Minibinder design against an Algoriphagus cyclophilin-like domain

The target is a cyclophilin-like domain-containing protein from Algoriphagus, and the sequence used here may be just one domain of it. The site is a patch of strands and adjoining loops with both hydrophobic and charged side chains.

Target sequence: MNSSCKISTLVIILLFGLTSHAGMSCQGAENPSLTPDSDEMVQSGSEIIIQVGSQNFTATLTENAAVTTFISMLPLTLEMSDLNRNEKLARLSQNLPTQTFNPGTIQNGDLMLWGANTFVIFYETFPTSYPYTRLGKIDDPAGLKEALGTGYVMVKIEIIT

Starting binder, 68 residues: QEPIQLHLTAEEILEYKKKYPNAKATDILYDAKTDTYLVFMDFYDENGNLVIIGAADVTKEELKEILK

The two are predicted to dock like this:
Amino acid sequence: MNSSCKISTLVIILLFGLTSHAGMSCQGAENPSLTPDSDEMVQSGSEIIIQVGSQNFTATLTENAAVTTFISMLPLTLEMSDLNRNEKLARLSQNLPTQTFNPGTIQNGDLMLWGANTFVIFYETFPTSYPYTRLGKIDDPAGLKEALGTGYVMVKIEIIT
Amino acid sequence: QEPIQLHLTAEEILEYKKKYPNAKATDILYDAKTDTYLVFMDFYDENGNLVIIGAADVTKEELKEILK
């Protein structure tokens, strides 16, 4: 029986980077501005509210098959566990279709699917080598870490209509 | 229709495994910050329906006991 291919070696290395920076070059460049003023059109994507205690965080979901299934499960109340002091996660009751990619760097507020059935809220920015399926991101993650707290946390998720 | 999600101790997982003998660990995640493991455990009723999703933070020794 060849069913367990998961390598359990999860090593998180804290990297402290100190950079000195010197930048000195300032020249008024005469160039035609070819950037369209509104090349950032209105982003379309379903919006959700993530309620943590008395605080609400809006998030914008990606457009993919995982999100379509995830939306069909809302509203959700999840008791989320902490991992590595950078993420909260909870197992979903069903598998979602996956479309994995390597983000390279997780951003504070990223919403990801780990494997096929683990919902993740990241509350730190850090490099990663692991693949995820993107679900979306919290629009403004300010105060997210403090709201989530230490240990497990109850999180309620509902669609914005 | 939805399974109950519970945070359990290692001892509670062992008690639930007695009631739900077809239980299985679905994910085991090492937490390097605490040197512990986060275990997700599925519990099924006698008809094969998923009824409980358990999550537990356990030591390595507790994990060995859970996986026996």

All structures and binding effects here are computed rather than measured, and they may be mistaken. Each mutant is built on the best binder so far, called the reference, and compared with it.

The Gln5Thr/His7Leu mutant's predicted engagement with the target fades sharply. Both positions lie in the binder's first strand, where Gln5 hydrogen-bonds to the backbone of target Arg91 and His7 to target Glu79 and Ser81. Leucine cannot make such bonds, which may matter, but the mutant has no reliable pose to inspect.

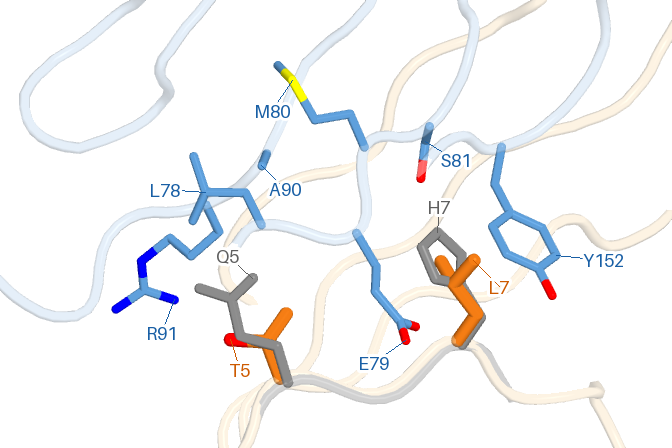
Gln5Thr and His7Leu near target Glu79, Ser81 and Arg91, with old side chains gray, new ones orange and target residues blue. These views use one predicted model apiece and draw its polar contacts as dashes; only those that persist from model to model count as bonds in the text.

Leu29Gln with Asp31Ser, in the second strand, seems to hurt predicted binding badly. In the reference, Leu29 rests on target Leu83, Leu89 and Trp114, and Asp31 bonds to the backbone of target Asn84. Serine removes a negative charge near target Asp82, but glutamine probably suits the hydrophobic patch poorly. No convincing complex emerges.

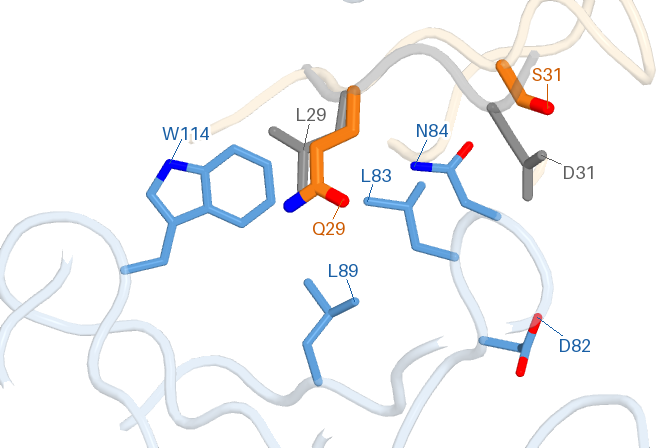
Leu29Gln and Asp31Ser near target Leu83, Asn84, Leu89 and Trp114.

Next comes Gly54Ala with Ala55Trp, in the fourth strand, which is predicted to help binding. Position 54 has no consistent contact either way. Ala55 only grazes target Ser81, whereas tryptophan reaches target Glu79 and Tyr152. The added surface plausibly outweighs the hydrogen bonds that binder Gln5 and His7 lose to target Arg91 and Ser81 as the pose shifts. This mutant becomes the reference.

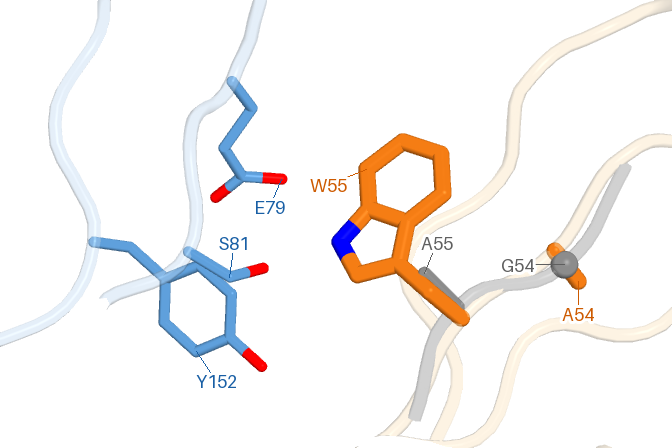
Gly54Ala and Ala55Trp with target Glu79, Ser81 and Tyr152.

Ile53Glu with Trp55Leu gives a large loss in predicted affinity, and the binder's placement becomes uncertain. Ile53 lies lightly against target Arg91 and Ser93, and glutamate replaces that nonpolar surface with a charge. Leucine may also be too small to cover target Glu79 and Tyr152 as tryptophan does.

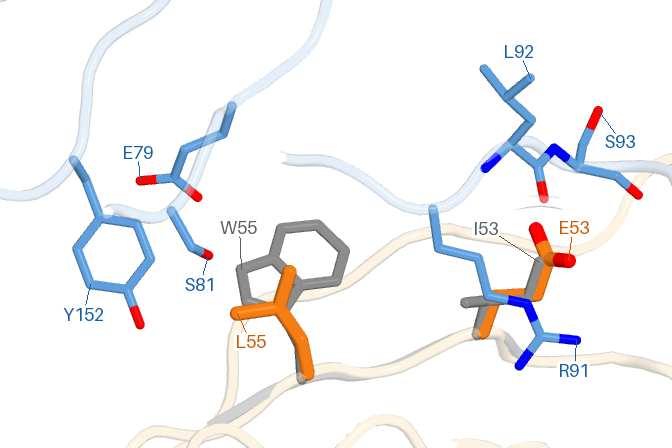
Ile53Glu and Trp55Leu near target Glu79, Arg91, Ser93 and Tyr152.

The His7Arg and Thr26Trp mutations severely compromise predicted affinity. Arg7 trades histidine's hydrogen bonds to target Glu79 and Tyr152 for a salt bridge with Glu79. In the second strand, Trp26 leans on target Arg91 and Asn117 but gives up threonine's bond to Arg91. The pose moves, perhaps to accommodate the bulk, and the new contacts apparently fail to compensate.

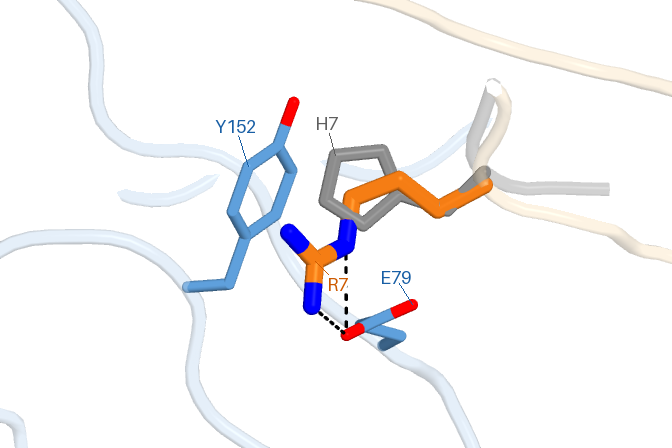
His7Arg beside target Glu79 and Tyr152.

With Tyr30Ile and Tyr37Glu, engagement likely remains steady in the model. Position 30 just brushes target Leu83 and Asn84 as either residue, and position 37, in the third strand, has no lasting contact, so the interface has little to gain or lose. The reference is unchanged.

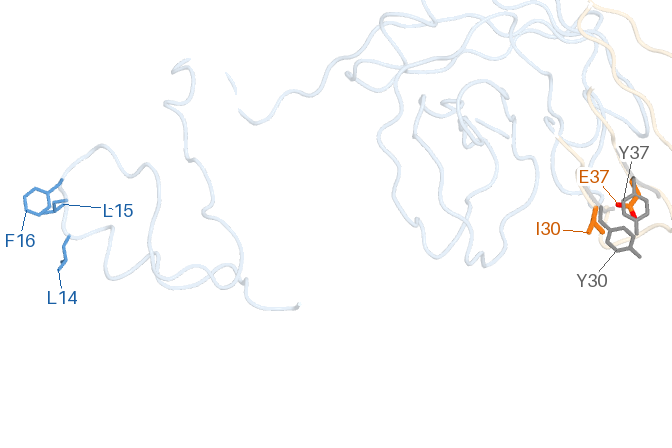
Tyr30Ile and Tyr37Glu with target Leu14, Leu15 and Phe16.

His7Pro with Ile53Leu seems to help predicted binding. Proline still sits against target Glu79 and Tyr152, without histidine's hydrogen bonds, and Leu53 lies more fully on target Arg91 and Ser93 than isoleucine does. In the shifted pose, binder Glu2 bonds to target Ser93, while Gln5 regains target Arg91 and meets Leu92. Binder Thr26, Leu29 and Leu38 lose contact with target Arg91, Leu89 and Ser81, respectively. A closer fit along this stretch of target, from Arg91 to Ser93, may explain the gain. Both mutations carry forward.

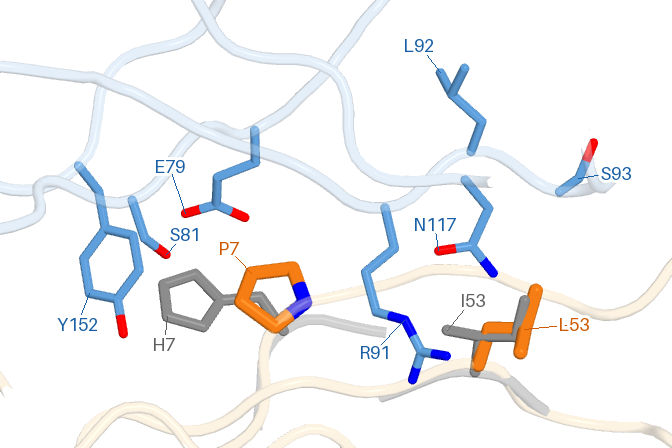
His7Pro and Ile53Leu with target Glu79, Arg91, Ser93 and Tyr152.

Consider Ile28Val with Asp57Met, which is expected to hurt binding greatly. Ile28, in the second strand, only skims target Ile13 and Leu15, and Asp57, in the fourth, skims target Tyr152. Such faint contacts do not explain why the mutant lacks a dependable pose.

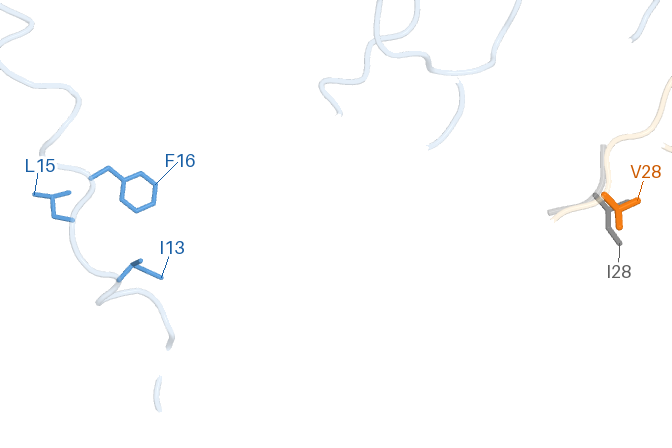
Ile28Val near target Ile13, Leu15 and Phe16.

For Glu2Thr with Ile28Trp, the prediction is a steep affinity loss, with no settled binding mode. Glu2, in the binder's opening loop, hydrogen-bonds to target Ser93, which the shorter threonine may not reach. Tryptophan at the marginal position 28 could also strain the binder's own fold.

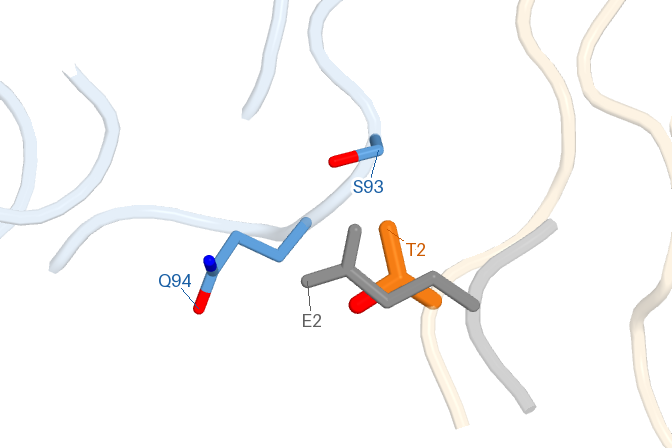
Glu2Thr near target Ser93 and Gln94.

The Gln5Tyr and Leu67His mutations heavily compromise computed affinity and leave the pose in doubt. Gln5 bonds to the backbone of target Arg91 and fits against Arg91, Leu92 and Ser93, where an aromatic ring may be too large. Leu67, in the second helix, has no regular target contact, so any effect there is probably indirect.

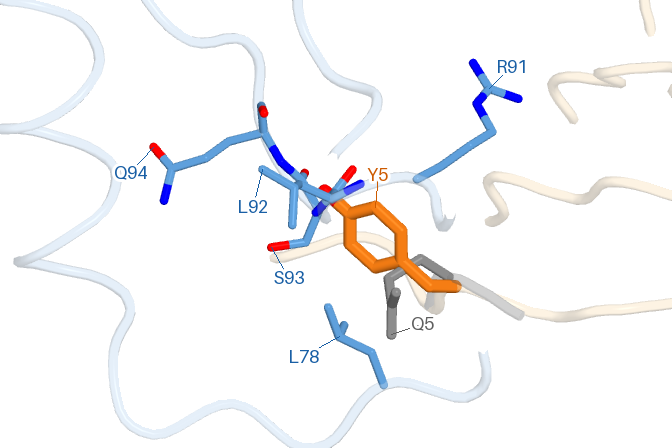
Gln5Tyr near target Arg91, Leu92 and Ser93.

The Ala32Ser/Leu53Gln mutant's modelled engagement falls away sharply. Ser32, in a loop, keeps alanine's backbone hydrogen bond to target Asn84, but Gln53 no longer holds target Arg91 and Ser93. The pose shifts, taking binder Glu2 off target Ser93 and Gln5 off target Leu92 and Ser93. The polar side chain at 53 is therefore the likelier cause.

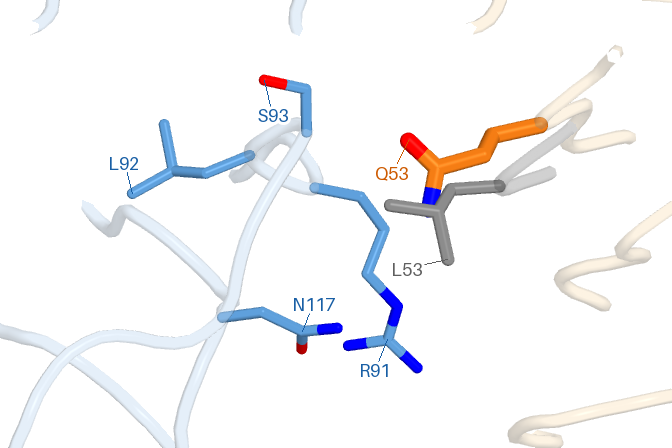
Leu53Gln with target Arg91, Leu92 and Ser93.

Pro7His with Ala32Pro seems to hurt predicted binding. Histidine recovers its bonds to target Glu79 and Tyr152, but Pro32 has no backbone NH and loses the bond to target Asn84. As the binder moves, its Thr26 and Leu38 return to target Arg91 and Ser81, while Gln5 loses its Arg91 bond and its hold on target Leu92 and Ser93. The restored contacts appear to be worth less than those given up.

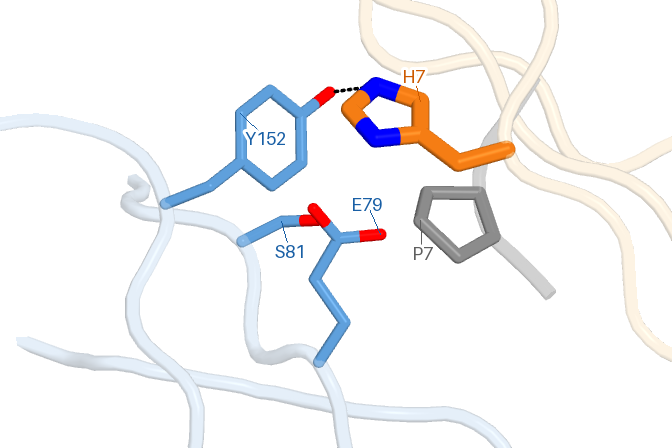
Pro7His beside target Glu79, Ser81 and Tyr152.

Turning to Leu53Glu with Ala54Gly, the pair is predicted to hurt binding a great deal, and no credible pose results. In the reference, Leu53 covers target Arg91 and Ser93, and the backbone of Ala54 bonds to Arg91. Glutamate could in principle pair with arginine, but it may be a poor substitute for nonpolar packing, and glycine may loosen the strand.

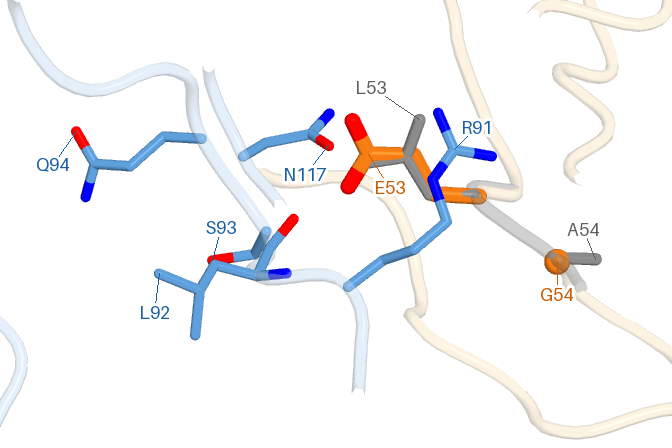
Leu53Glu and Ala54Gly near target Arg91, Leu92 and Ser93.

Gln5Thr with Thr36Glu gives a gain in predicted affinity. Thr5 preserves glutamine's bond to the backbone of target Arg91 and its packing on Arg91, Leu92 and Ser93. Position 36, in the third strand, stays clear of the target. The pose adjusts so that binder Glu2 bonds to target Gln94 and Pro3 settles on target Ser93. A compact, strand-favoring threonine may allow this, though neither mutation is tested alone. The earlier loss with Gln5Thr may thus reflect His7Leu or the different background. This mutant is the new reference.

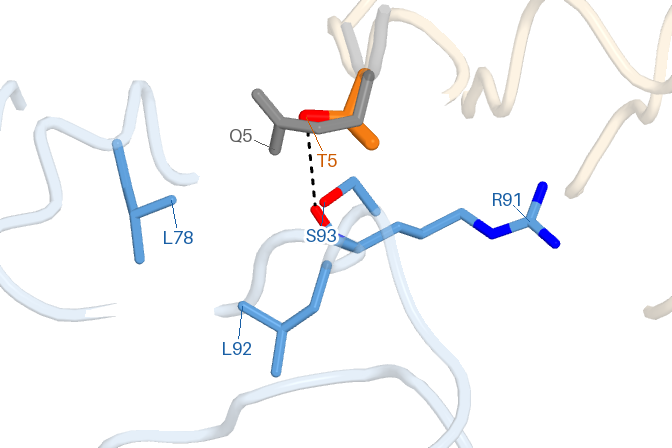
Gln5Thr with target Arg91, Leu92 and Ser93.

The Ile28Val and Tyr37Glu mutations strongly compromise predicted affinity, leaving no trustworthy pose. Neither position holds the target in the reference, so contacts offer no explanation. Tyr37Glu was tolerated in an earlier pairing, whereas every mutant altering Ile28 fares badly, which hints that this isoleucine supports the binder's fold.

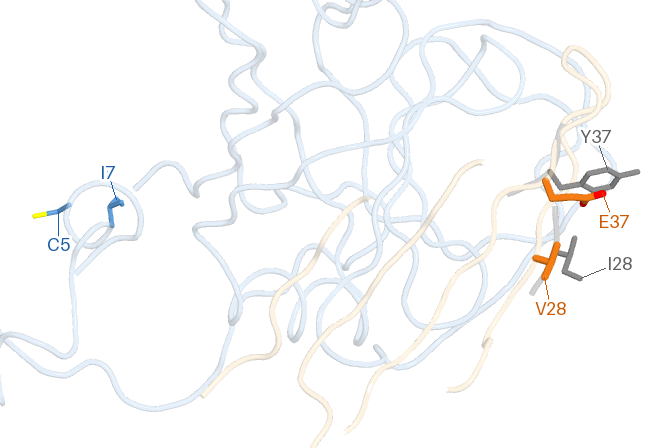
Ile28Val and Tyr37Glu with target Cys5 and Ile7.

With Leu29Ile and Leu38Tyr, predicted engagement drops steeply. Ile29 keeps leucine's contacts with target Leu83 and Trp114. Tyr38, in the third strand, keeps target Leu83 but leaves Leu89, reaching Ser81 and bonding to the backbone of Asp82. Binder Asp27 and Trp55 gain packing on target Trp114 and Leu89, yet Asp27, Ala32 and Asp57 lose hydrogen bonds to target Trp114, Asn84 and Tyr152. The larger ring may unsettle these surrounding bonds.

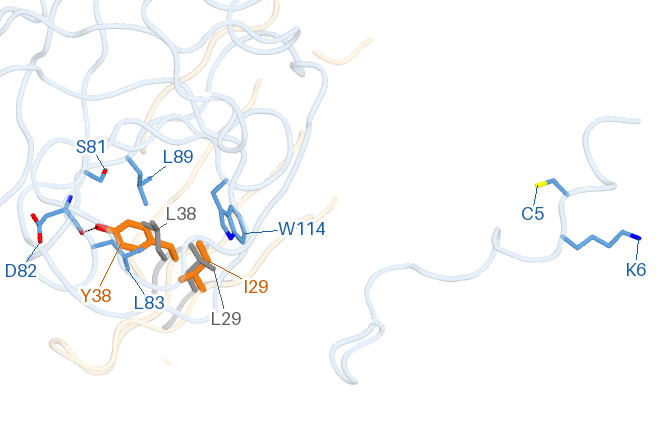
Leu29Ile and Leu38Tyr with target Asp82, Leu83, Leu89 and Trp114.

Asp42Glu with Leu53Gln seems very damaging to predicted binding, and the complex is poorly defined. Asp42, in the third strand, forms a salt bridge with target Arg91, and the longer glutamate may misplace that charge. However, Leu53Gln, which replaces the leucine covering target Arg91 and Ser93, accompanied a large loss before and could suffice to explain this one.

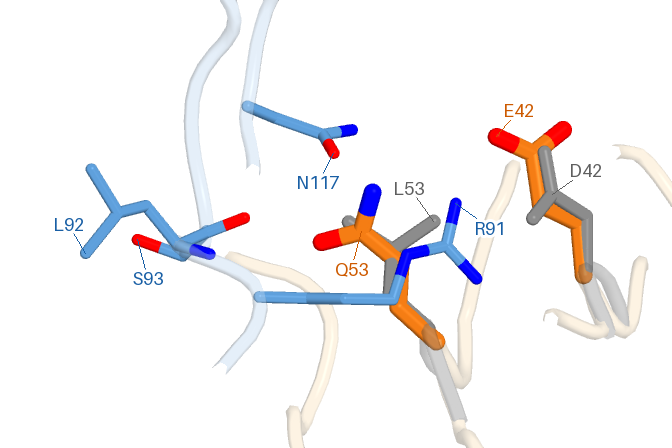
Asp42Glu and Leu53Gln near target Arg91 and Ser93.

The best design overall is the Gln5Thr/Thr36Glu mutant, which also carries His7Pro, Ile53Leu, Gly54Ala and Ala55Trp. It is predicted to bind far better than the start, with a confidently modelled interface. Its Trp55 now bonds to target Ser81 and rests on target Ala90 and Arg91.

Final binder: QEPITLPLTAEEILEYKKKYPNAKATDILYDAKTDEYLVFMDFYDENGNLVILAWADVTKEELKEILK

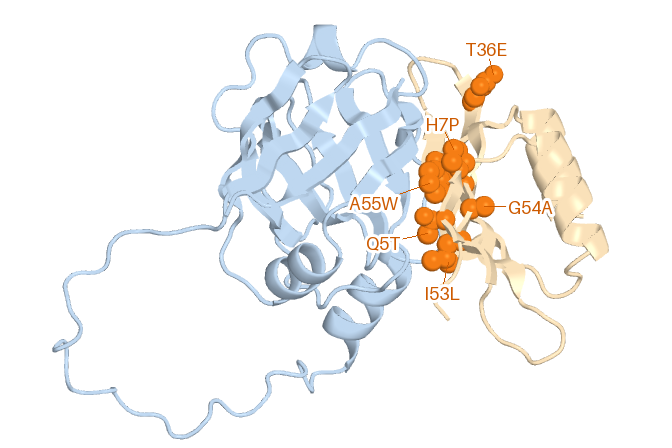
The final complex, with the target pale blue, the binder pale orange and side chains that differ from the start as orange spheres.

The predictions favor a binder that closely surrounds target Arg91 and follows the chain on to Gln94. That means a compact threonine at 5, aspartate at 42 for the salt bridge, leucine at 53, a broad tryptophan at 55 and Glu2 reaching target Ser93 and Gln94. Nonpolar Leu29, Leu38 and Phe40 cover the target patch around Leu83, Leu89 and Trp114. At the edges, proline at 7 suits target Glu79 and Tyr152, and position 32 appears to need a backbone able to bond to target Asn84.

The predictions disfavor polar side chains at 29 and 53, bulky aromatics at 5, 26 and 38, and changes to Ile28, although each of these lessons comes from paired mutations. A new hydrogen bond or salt bridge seems to offer little when it comes at the cost of the surrounding fit.